User: A phenylalanine on a β-strand, with an arginine nearby, marks the site where my antibody Fv is modelled against an acylphosphatase from Gammaproteobacteria.

Target: MRALRFAVFGRVQGVGFRAFTRRVALRHSLVGWARNCSDGSVDILLVGDRETIEKARADILRGPALSRVERSAALPTPTALPTSDFEVG

Starting design: VH: EVQLVQSGPEVKKPGASIKVSCRASGYSFELYSITWVRQAPGQGLEWMGWIFPLLGTTNSAQKFQGRVTMTTDTSTSTAYMEVRSLRSDDTAVYYCAREGEYDDDGDLKIYWGQGTLVTVSS VL: DIVMTQSPLSLPVTLGQPASISCRSSRGLLYSGGYTYLNWFQQRPGQSPRRLIHNVSNRASGVPDRFSGSGSRTDFTLKISRVEAEDVGVYYCMQSYEFRSTFGQGTKVEIK

Here is the predicted structure of the unmutated complex.
């Protein structure tokens, strides 16, 4: 898989989660985004090598110290994928 | 390639417990939730709960809280669902399902186990 | 928990005619990233359920285009434009937005 998009639910906003996700993504040379949603979830897109995406997702779902990830759910990937950078929104 | 194989049918008496297993293969087991659904004879589908193996977190329908325990064994890629204090109205086919993912064509795929018939009778 | 209510519960139809099934949720289904976690499942006699539609209107692969979904907020509809004999079975809506997913009661479609 070249891209993976998912929503993360739990105590994941206002706890440094998006910045943490960016650090993990950049450490694995992934591009994409981490965006807060109005329902309290974080919408994450990871673009890169499939094996690397799986490793990064495992790290992301463990989250930073102040977060509590409870579950994730698949989201459809966009047809136009970002080619550079990892956006925090 | 993704497969979920459940334990065989069982007959139980009221008051006993049942533990249904669901052995997964063909994917990274810890990264996807396993959902449990049941269907009583002639009845509709009833969502029971899910477990996320990576974190060991669970959630279950209010109806089942206090009676249902979901666990996993990552070393064998197996999910378990236990119902305690069985009643005759717990007679059902119990299904496990892996939480879906989008394939290259944008289709959401969900993978179901074959179902496990549990009969509760005196 | 969000209650999903289907109507009708029994739907006898004539081959080649349209069929329509309604599903109502007890609360609005909230978007996550512009997505609505409303699904339709088909269960043929003696088989495991299969997904027909996700995100209100997106057909799963291999699902004929005679199946369509629509709706928003609390009111959703599954339509079969021309019922065929293979469409016999029970149809369920399901919400998977909240931590505790729930199914509708099911609508039994049969040929009259």
């Amino acid at each position: 898989m070249r891209a993976l998009r998912f929503a993360v639910f739990g105590r994941v906003q206002g706890v440094g989660f998006r910045a943490f996700t960016r650090r993990v993504a950049l450490r694995h040379s992934l591009v994409g985004w981490a965006r807060n949603c109005s329902d309290g979830s974080v919408d994450i897109l990871l673009v890169g090598d499939r094996e690397t995406i799986e490793k990064a997702r495992a790290d992301i779902l463990r989250g930073p110290a102040l977060s509590r990830v409870e579950r994730s759910a698949a989201l459809p990937t966009p047809t136009a994928l970002p080619t550079s950078d990892f956006e925090v929104g | 390639e993704v497969q979920l194989v459940q334990s065989g049918p069982e007959v139980k008496k009221p008051g006993a417990s049942i533990k249904v297993s669901c052995r997964a293969s063909g994917y990274s087991f810890e990264l996807y939730s396993i959902t449990w659904v049941r269907q009583a004879p002639g009845q509709g589908l009833e969502w029971m709960g899910w477990i996320f193996p990576l974190l060991g977190t669970t959630n279950s329908a209010q109806k089942f809280q206090g009676r249902v325990t979901m666990t996993t064994d990552t070393s064998t890629s197996t999910a378990y669902m236990e119902v305690r204090s069985l009643r005759s109205d717990d007679t059902a086919v119990y299904y496990c399902a892996r939480e879906g993912e989008y394939d290259d064509d944008g289709d959401l795929k969900i993978y179901w186990g074959q179902g496990t018939l549990v009969t509760v009778s005196s | 928990d969000i209650v999903m209510t289907q109507s009708p519960l029994s739907l006898p139809v004539t081959l080649g005619q349209p069929a329509s099934i309604s599903c109502r949720s007890s609360r609005g289904l909230l978007y996550s990233g512009g997505y609505t976690y409303l699904n339709w499942f088909q269960q043929r006699p003696g088989q495991s359920p299969r997904r027909l539609i996700h995100n209100v209107s997106n057909r799963a692969s291999g699902v004929p285009d005679r199946f369509s979904g629509s709706g928003s907020r609390t009111d959703f509809t599954l339509k079969i434009s021309r019922v065929e004999a293979e469409d016999v079975g029970v149809y369920y809506c399901m919400q998977s937005y909240e931590f505790r997913s729930t199914f509708g009661q099911g609508t039994k479609v049969e040929i009259k």

How are the mutants compared?

Advisor: Each is made from the reference, the best design so far, and judged against it. All structures and binding effects are computed, not measured. H: and L: mark the binder's heavy and light chains, unprefixed residues are the target's, and numbering is sequential along each chain.

User: H:L31F would impair recognition of the target. True?

Advisor: True, predicted recognition is impaired. H:Leu31 rests against Ala58 on a helix, and its backbone hydrogen-bonds to Arg57. A rigid ring may fit badly here, but the mutant has no reliable pose to confirm that.

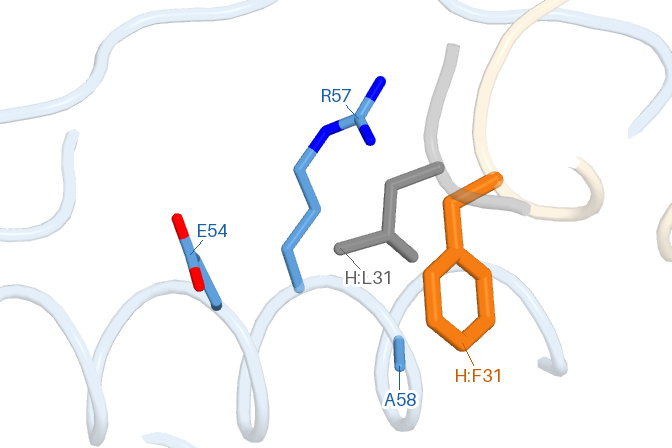
H:L31F near Glu54, Arg57 and Ala58, with the old side chain gray, the new one orange and target residues blue. Here and below, any dashes link polar atoms that lie close in one sampled model; the text goes by what most predictions agree on, which may be fewer bonds.

User: What's the verdict on H:Y102M with L:Y35L?

Advisor: Unfavourable, with weaker predicted binding. Both tyrosines cover Leu75 and Pro76, and H:Tyr102 also reaches Ala74. Aromatic rings often suit proline, but the mutant's placement is uncertain and neither substitution can be blamed alone.

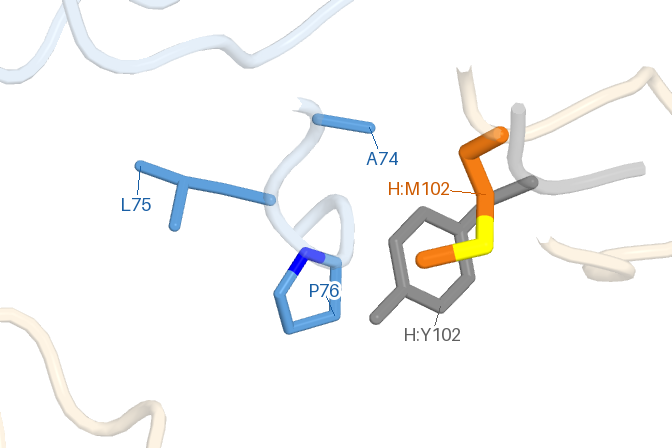
H:Y102M beside Ala74, Leu75 and Pro76.

User: Identify the impact of L:Y97F on binding strength.

Advisor: Computed binding strength decreases. L:Tyr97 only grazes Phe9 and Asp39. Its hydroxyl may suit the aspartate, though there is no dependable mutant structure to check.

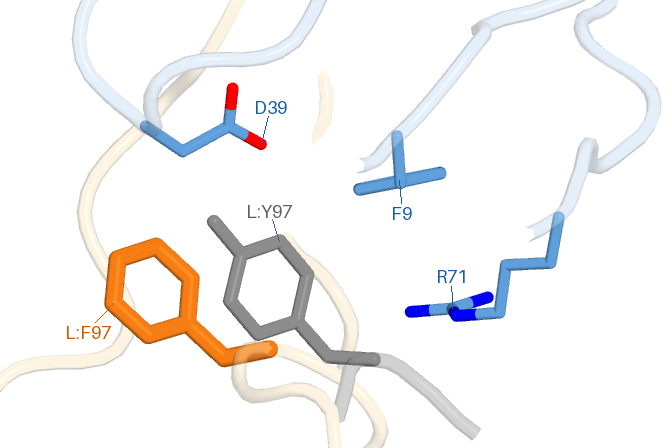
L:Y97F with Phe9, Asp39 and Arg71.

User: Does H:L54I reduce affinity?

Advisor: No, it greatly raises predicted affinity, and this mutant becomes the reference. Leucine contacts Leu61, whereas isoleucine spans Ala58, Leu61 and Arg62. Branching nearer the backbone apparently fits this helix better. Nearby, H:Phe52 gains contact with Ser72, and H:Leu55 with Leu61 and Glu70.

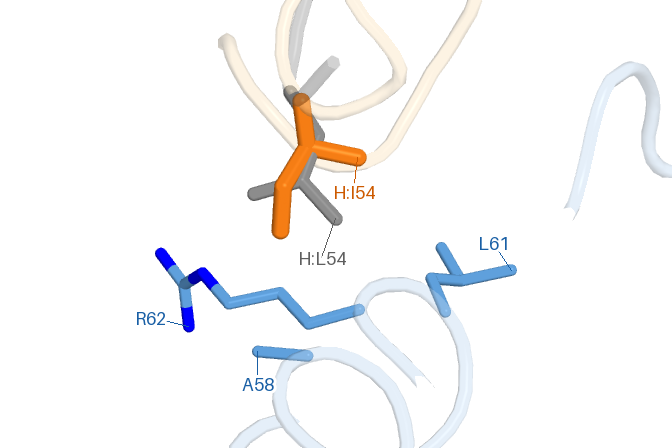
H:L54I against Ala58, Leu61 and Arg62.

User: After L:G34D and L:Y37F, does binding go down?

Advisor: No, modelled binding goes up, and both are carried forward. L:Tyr37 skims Phe9 and Leu75, while phenylalanine settles against Ala73. Neither residue at L:34 makes a steady contact in this comparison, and the credit cannot be divided.

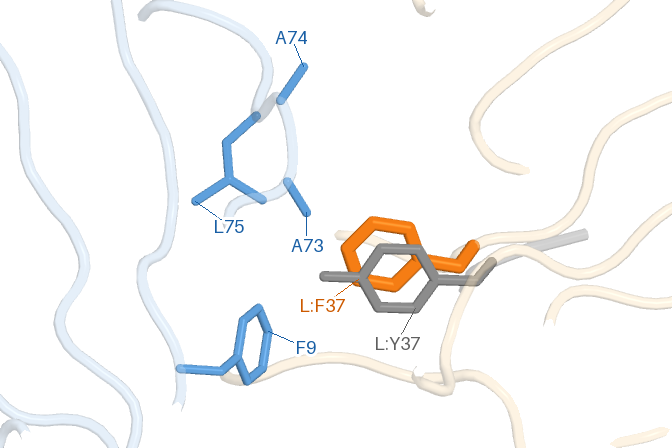
L:Y37F among Phe9, Ala73, Ala74 and Leu75.

User: Will the target be bound less tightly after L:S96D?

Advisor: Yes, less tightly, by prediction. Serine and aspartate both just brush Arg71. The L:Glu98 backbone gains a hydrogen bond to Arg71, while L:Phe99 loses Glu70. That exchange does not clearly explain the decline.

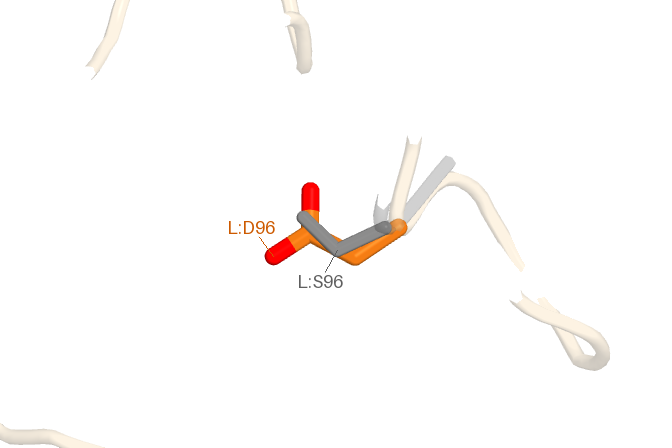
L:S96D, with no target residue close enough to draw.

User: H:G100Y would impair recognition. True?

Advisor: True, recognition is expected to suffer. Tyrosine presses on Ala74, which glycine hardly reaches, and H:Glu99 gains bonds to Arg57 and Ser72. However, H:Glu30 loses its Arg62 salt bridge, H:Leu55 leaves Arg71, and H:Thr57 stops packing against Glu70. The added bulk may shift the heavy chain.

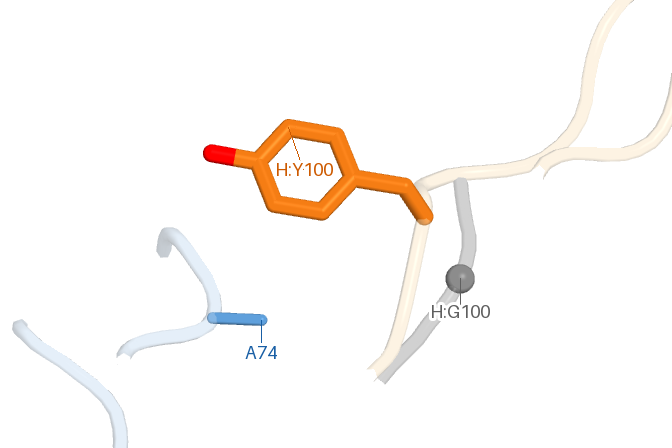
H:G100Y next to Ala74.

User: What's the verdict on L:Y31F?

Advisor: Unfavourable: predicted binding weakens. L:Tyr31 lies against Ala7, Phe9, Asp39, Ser41 and Leu75, hydrogen-bonding to Ser41. Phenylalanine keeps most of that packing and adds Cys37 but loses Ser41, suggesting the hydroxyl matters. H:Thr57 also loses its packing against Glu70.

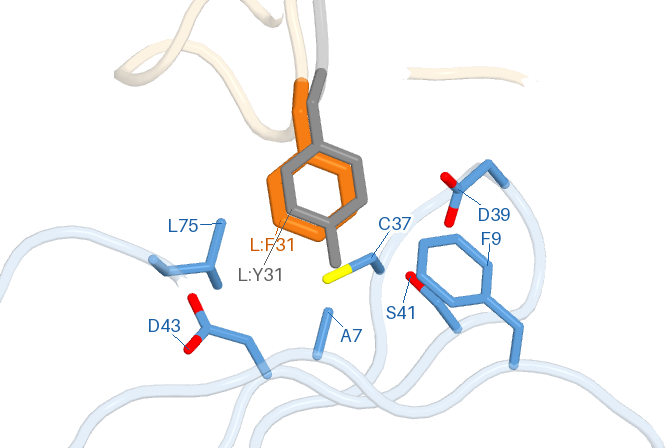
L:Y31F amid Ala7, Phe9, Cys37, Asp39, Ser41 and Leu75.

User: Identify the impact of L:E98G.

Advisor: Computed binding strength increases, making this the reference. Both residues have only marginal contact with Arg71, and the H:Glu30 bridge to Arg62 disappears, so the contacts do not explain the gain. Glycine might let the loop settle more comfortably.

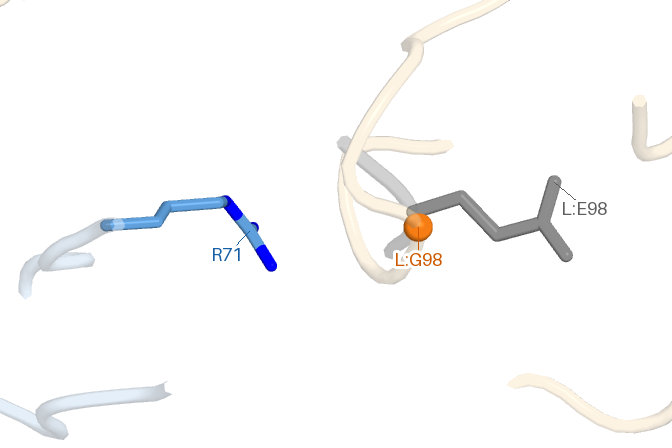
L:E98G near Arg71.

User: Does the reversal L:F37Y reduce affinity?

Advisor: No, predicted affinity stays about the same, and the reference keeps phenylalanine. Tyrosine retains Ala73 and hydrogen-bonds to the Ala74 backbone but gives up Leu75, while L:Tyr97 loses a backbone hydrogen bond to Arg71. Either ring seems acceptable.

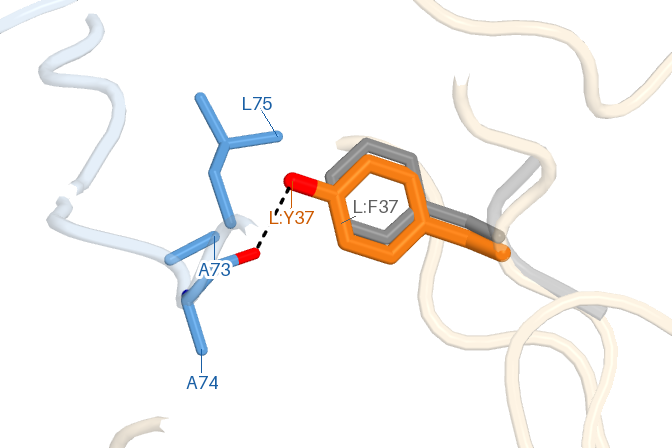
L:F37Y beside Ala73, Ala74 and Leu75.

User: After H:F52L and L:S101A, does binding go down?

Advisor: No, modelled binding stays roughly level, and neither is kept. H:Phe52 contacts Leu61 and Ser72, whereas the smaller leucine merely grazes Val69. H:Leu55 loses packing, perhaps offset by H:Thr57 engaging Arg68 and Val69 and by H:Glu30 regaining Arg62. L:101 has no steady contact either way.

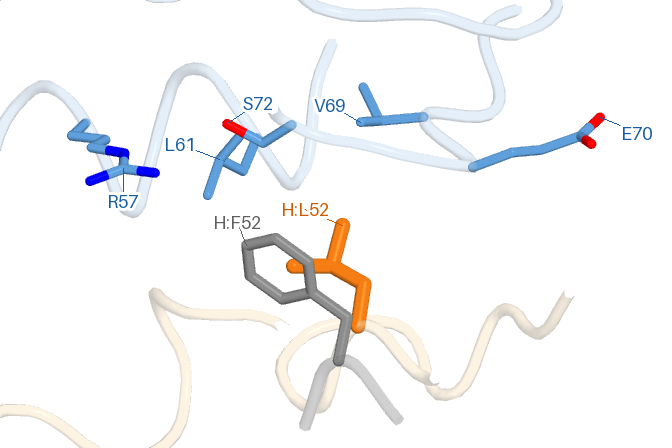
H:F52L with Leu61, Val69 and Ser72.

User: Will the target be bound less tightly after H:L31M and L:Y35D?

Advisor: No, about equally tightly in the prediction, so the reference stands. Flexible methionine preserves the Ala58 contact and the backbone bond to Arg57, leaning on Arg57 instead of Glu54. L:Asp35 keeps Pro76 and trades Leu75 for a salt bridge with Arg5. Elsewhere, H:Glu101 pairs with Arg57 while H:Ile54 loses Leu61, so gains and losses may cancel.

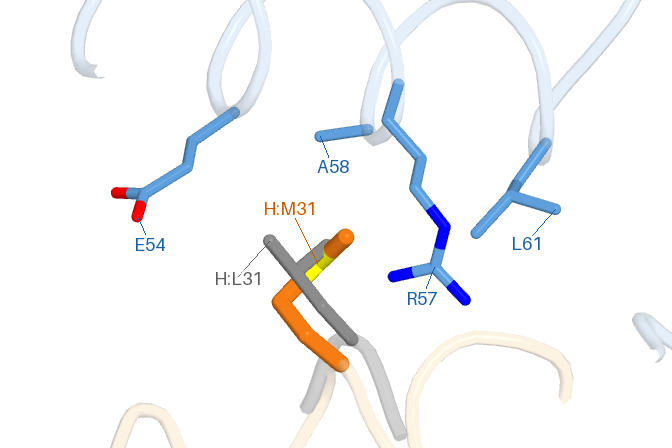
H:L31M near Glu54, Arg57, Ala58 and Leu61.

User: L:S96D with L:F99L would impair recognition. True?

Advisor: Not true; predicted recognition holds about steady, and the pair is not adopted. Serine and aspartate at L:96 both bond to Arg71 through the backbone. L:Phe99 touches Phe9, Glu70 and Arg71, but leucine keeps only Glu70. New contacts, including H:Trp50 with Glu70 and H:Phe52 with Arg71, may compensate.

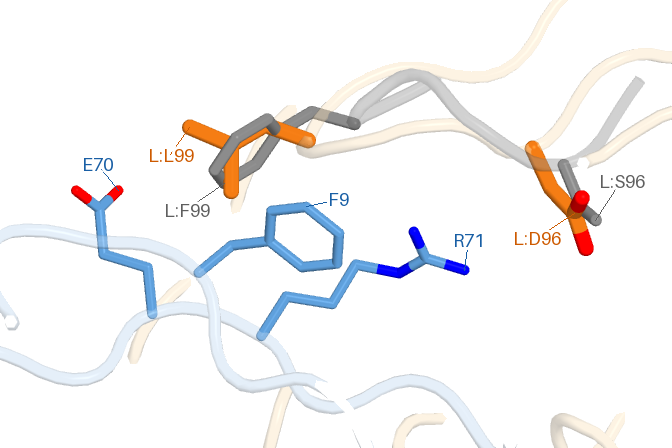
L:F99L and L:S96D with Phe9, Glu70 and Arg71.

User: What's the verdict on H:Y102N?

Advisor: Unfavourable, with weaker computed binding. Tyrosine covers Ala74, Leu75 and Pro76, while asparagine leaves them and scarcely reaches Leu4. A short polar side chain probably cannot cover this nonpolar patch, even with H:Leu108 now meeting Leu75.

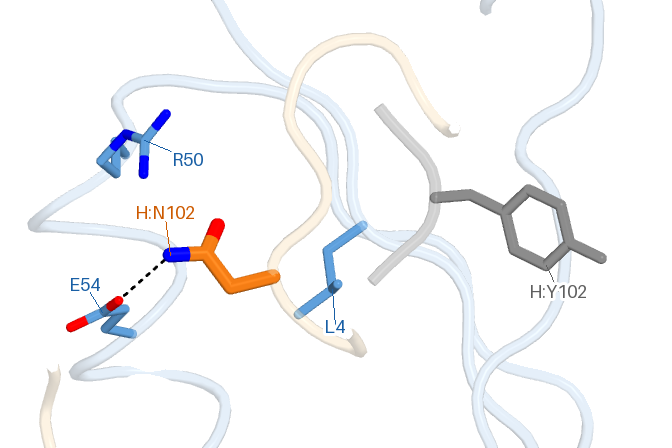
H:Y102N near Leu4, Arg50 and Glu54, with the old binder laid onto the new pose.

User: Identify the impact of H:Y32L with L:F99L.

Advisor: Predicted binding strength increases, and both join the reference. H:32 only brushes Arg57 before and after, while L:Leu99 keeps Phe9 and Glu70 but releases Arg71. H:Glu30 regains Arg62 and H:Phe52 gains Val69. H:Leu31 exchanges its hydrogen bond to Arg57 for packing, and both it and H:Ser28 lose Glu54. The benefit may come from this resettling, but neither substitution is isolated.

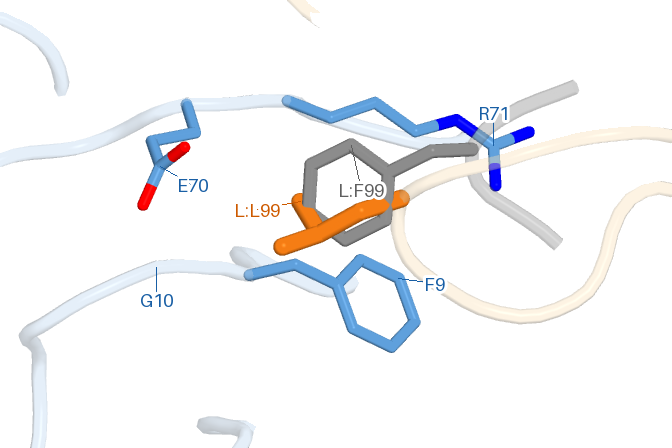
L:F99L among Phe9, Gly10, Glu70 and Arg71.

User: Do H:T58S and H:E99D reduce affinity?

Advisor: No, expected affinity is essentially unchanged, and neither is kept. Serine loses threonine's faint contact with Glu70, and aspartate preserves glutamate's salt bridge to Arg71. Charge seems more important than length at H:99.

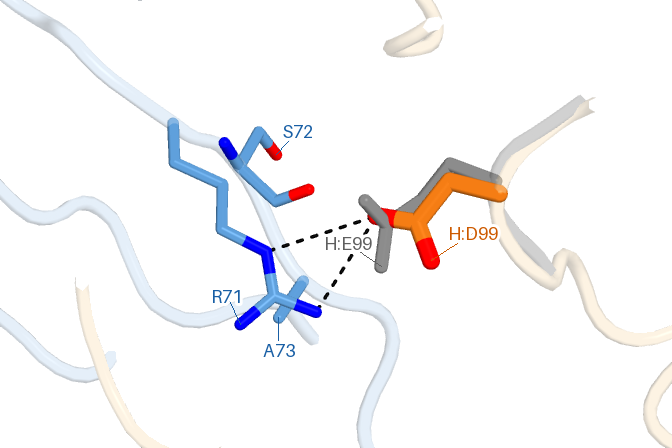
H:E99D beside Arg71, Ser72 and Ala73.

User: Which design is best overall?

Advisor: The one carrying H:Y32L, H:L54I, L:G34D, L:Y37F, L:E98G and L:F99L. It is predicted to bind far better than the start, with a confidently modelled interface.

Final design: VH: EVQLVQSGPEVKKPGASIKVSCRASGYSFELLSITWVRQAPGQGLEWMGWIFPILGTTNSAQKFQGRVTMTTDTSTSTAYMEVRSLRSDDTAVYYCAREGEYDDDGDLKIYWGQGTLVTVSS VL: DIVMTQSPLSLPVTLGQPASISCRSSRGLLYSGDYTFLNWFQQRPGQSPRRLIHNVSNRASGVPDRFSGSGSRTDFTLKISRVEAEDVGVYYCMQSYGLRSTFGQGTKVEIK

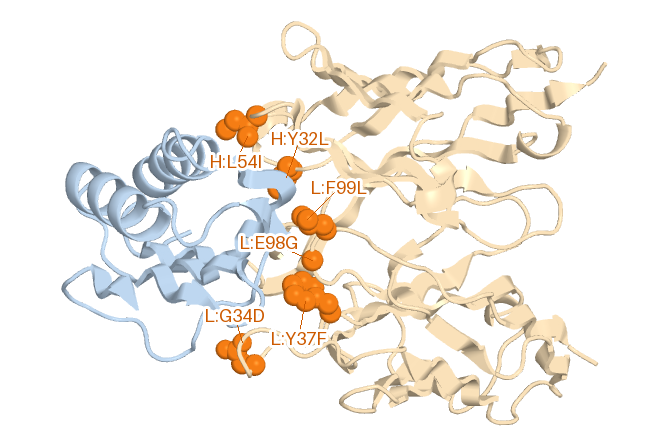
The whole final complex, with the target pale blue, the binder pale orange and side chains that differ from the start as orange spheres.

User: What does this target want from a binder?

Advisor: Along the helix bearing Ala58 and Leu61, the predictions favour aliphatic side chains: isoleucine at H:54, the clearest single gain, and leucine at H:31. Around Phe9 and Ala73 to Pro76, they favour rings, with tyrosine at H:102 and phenylalanine or tyrosine at L:37. They also prefer tyrosines at L:31 and L:97, which hydrogen-bond to Ser41 and Asp39 in the final model.

That model holds Arg71 with H:Trp50, an acid at H:99, and the backbones of L:Ser96 and L:Gly98. Other arginines meet acids too: Arg62 pairs with H:Glu30, Arg57 with H:Glu101, Arg50 with H:Asp104, and Arg5 with L:Asp34.

Acids are not favoured everywhere, since glycine beats glutamate at L:98 and aspartate alone at L:96 fares worse. The predictions also argue against bulky rings at H:31 or H:100, a small polar residue at H:102, and removing the hydroxyl from L:Tyr31 or L:Tyr97.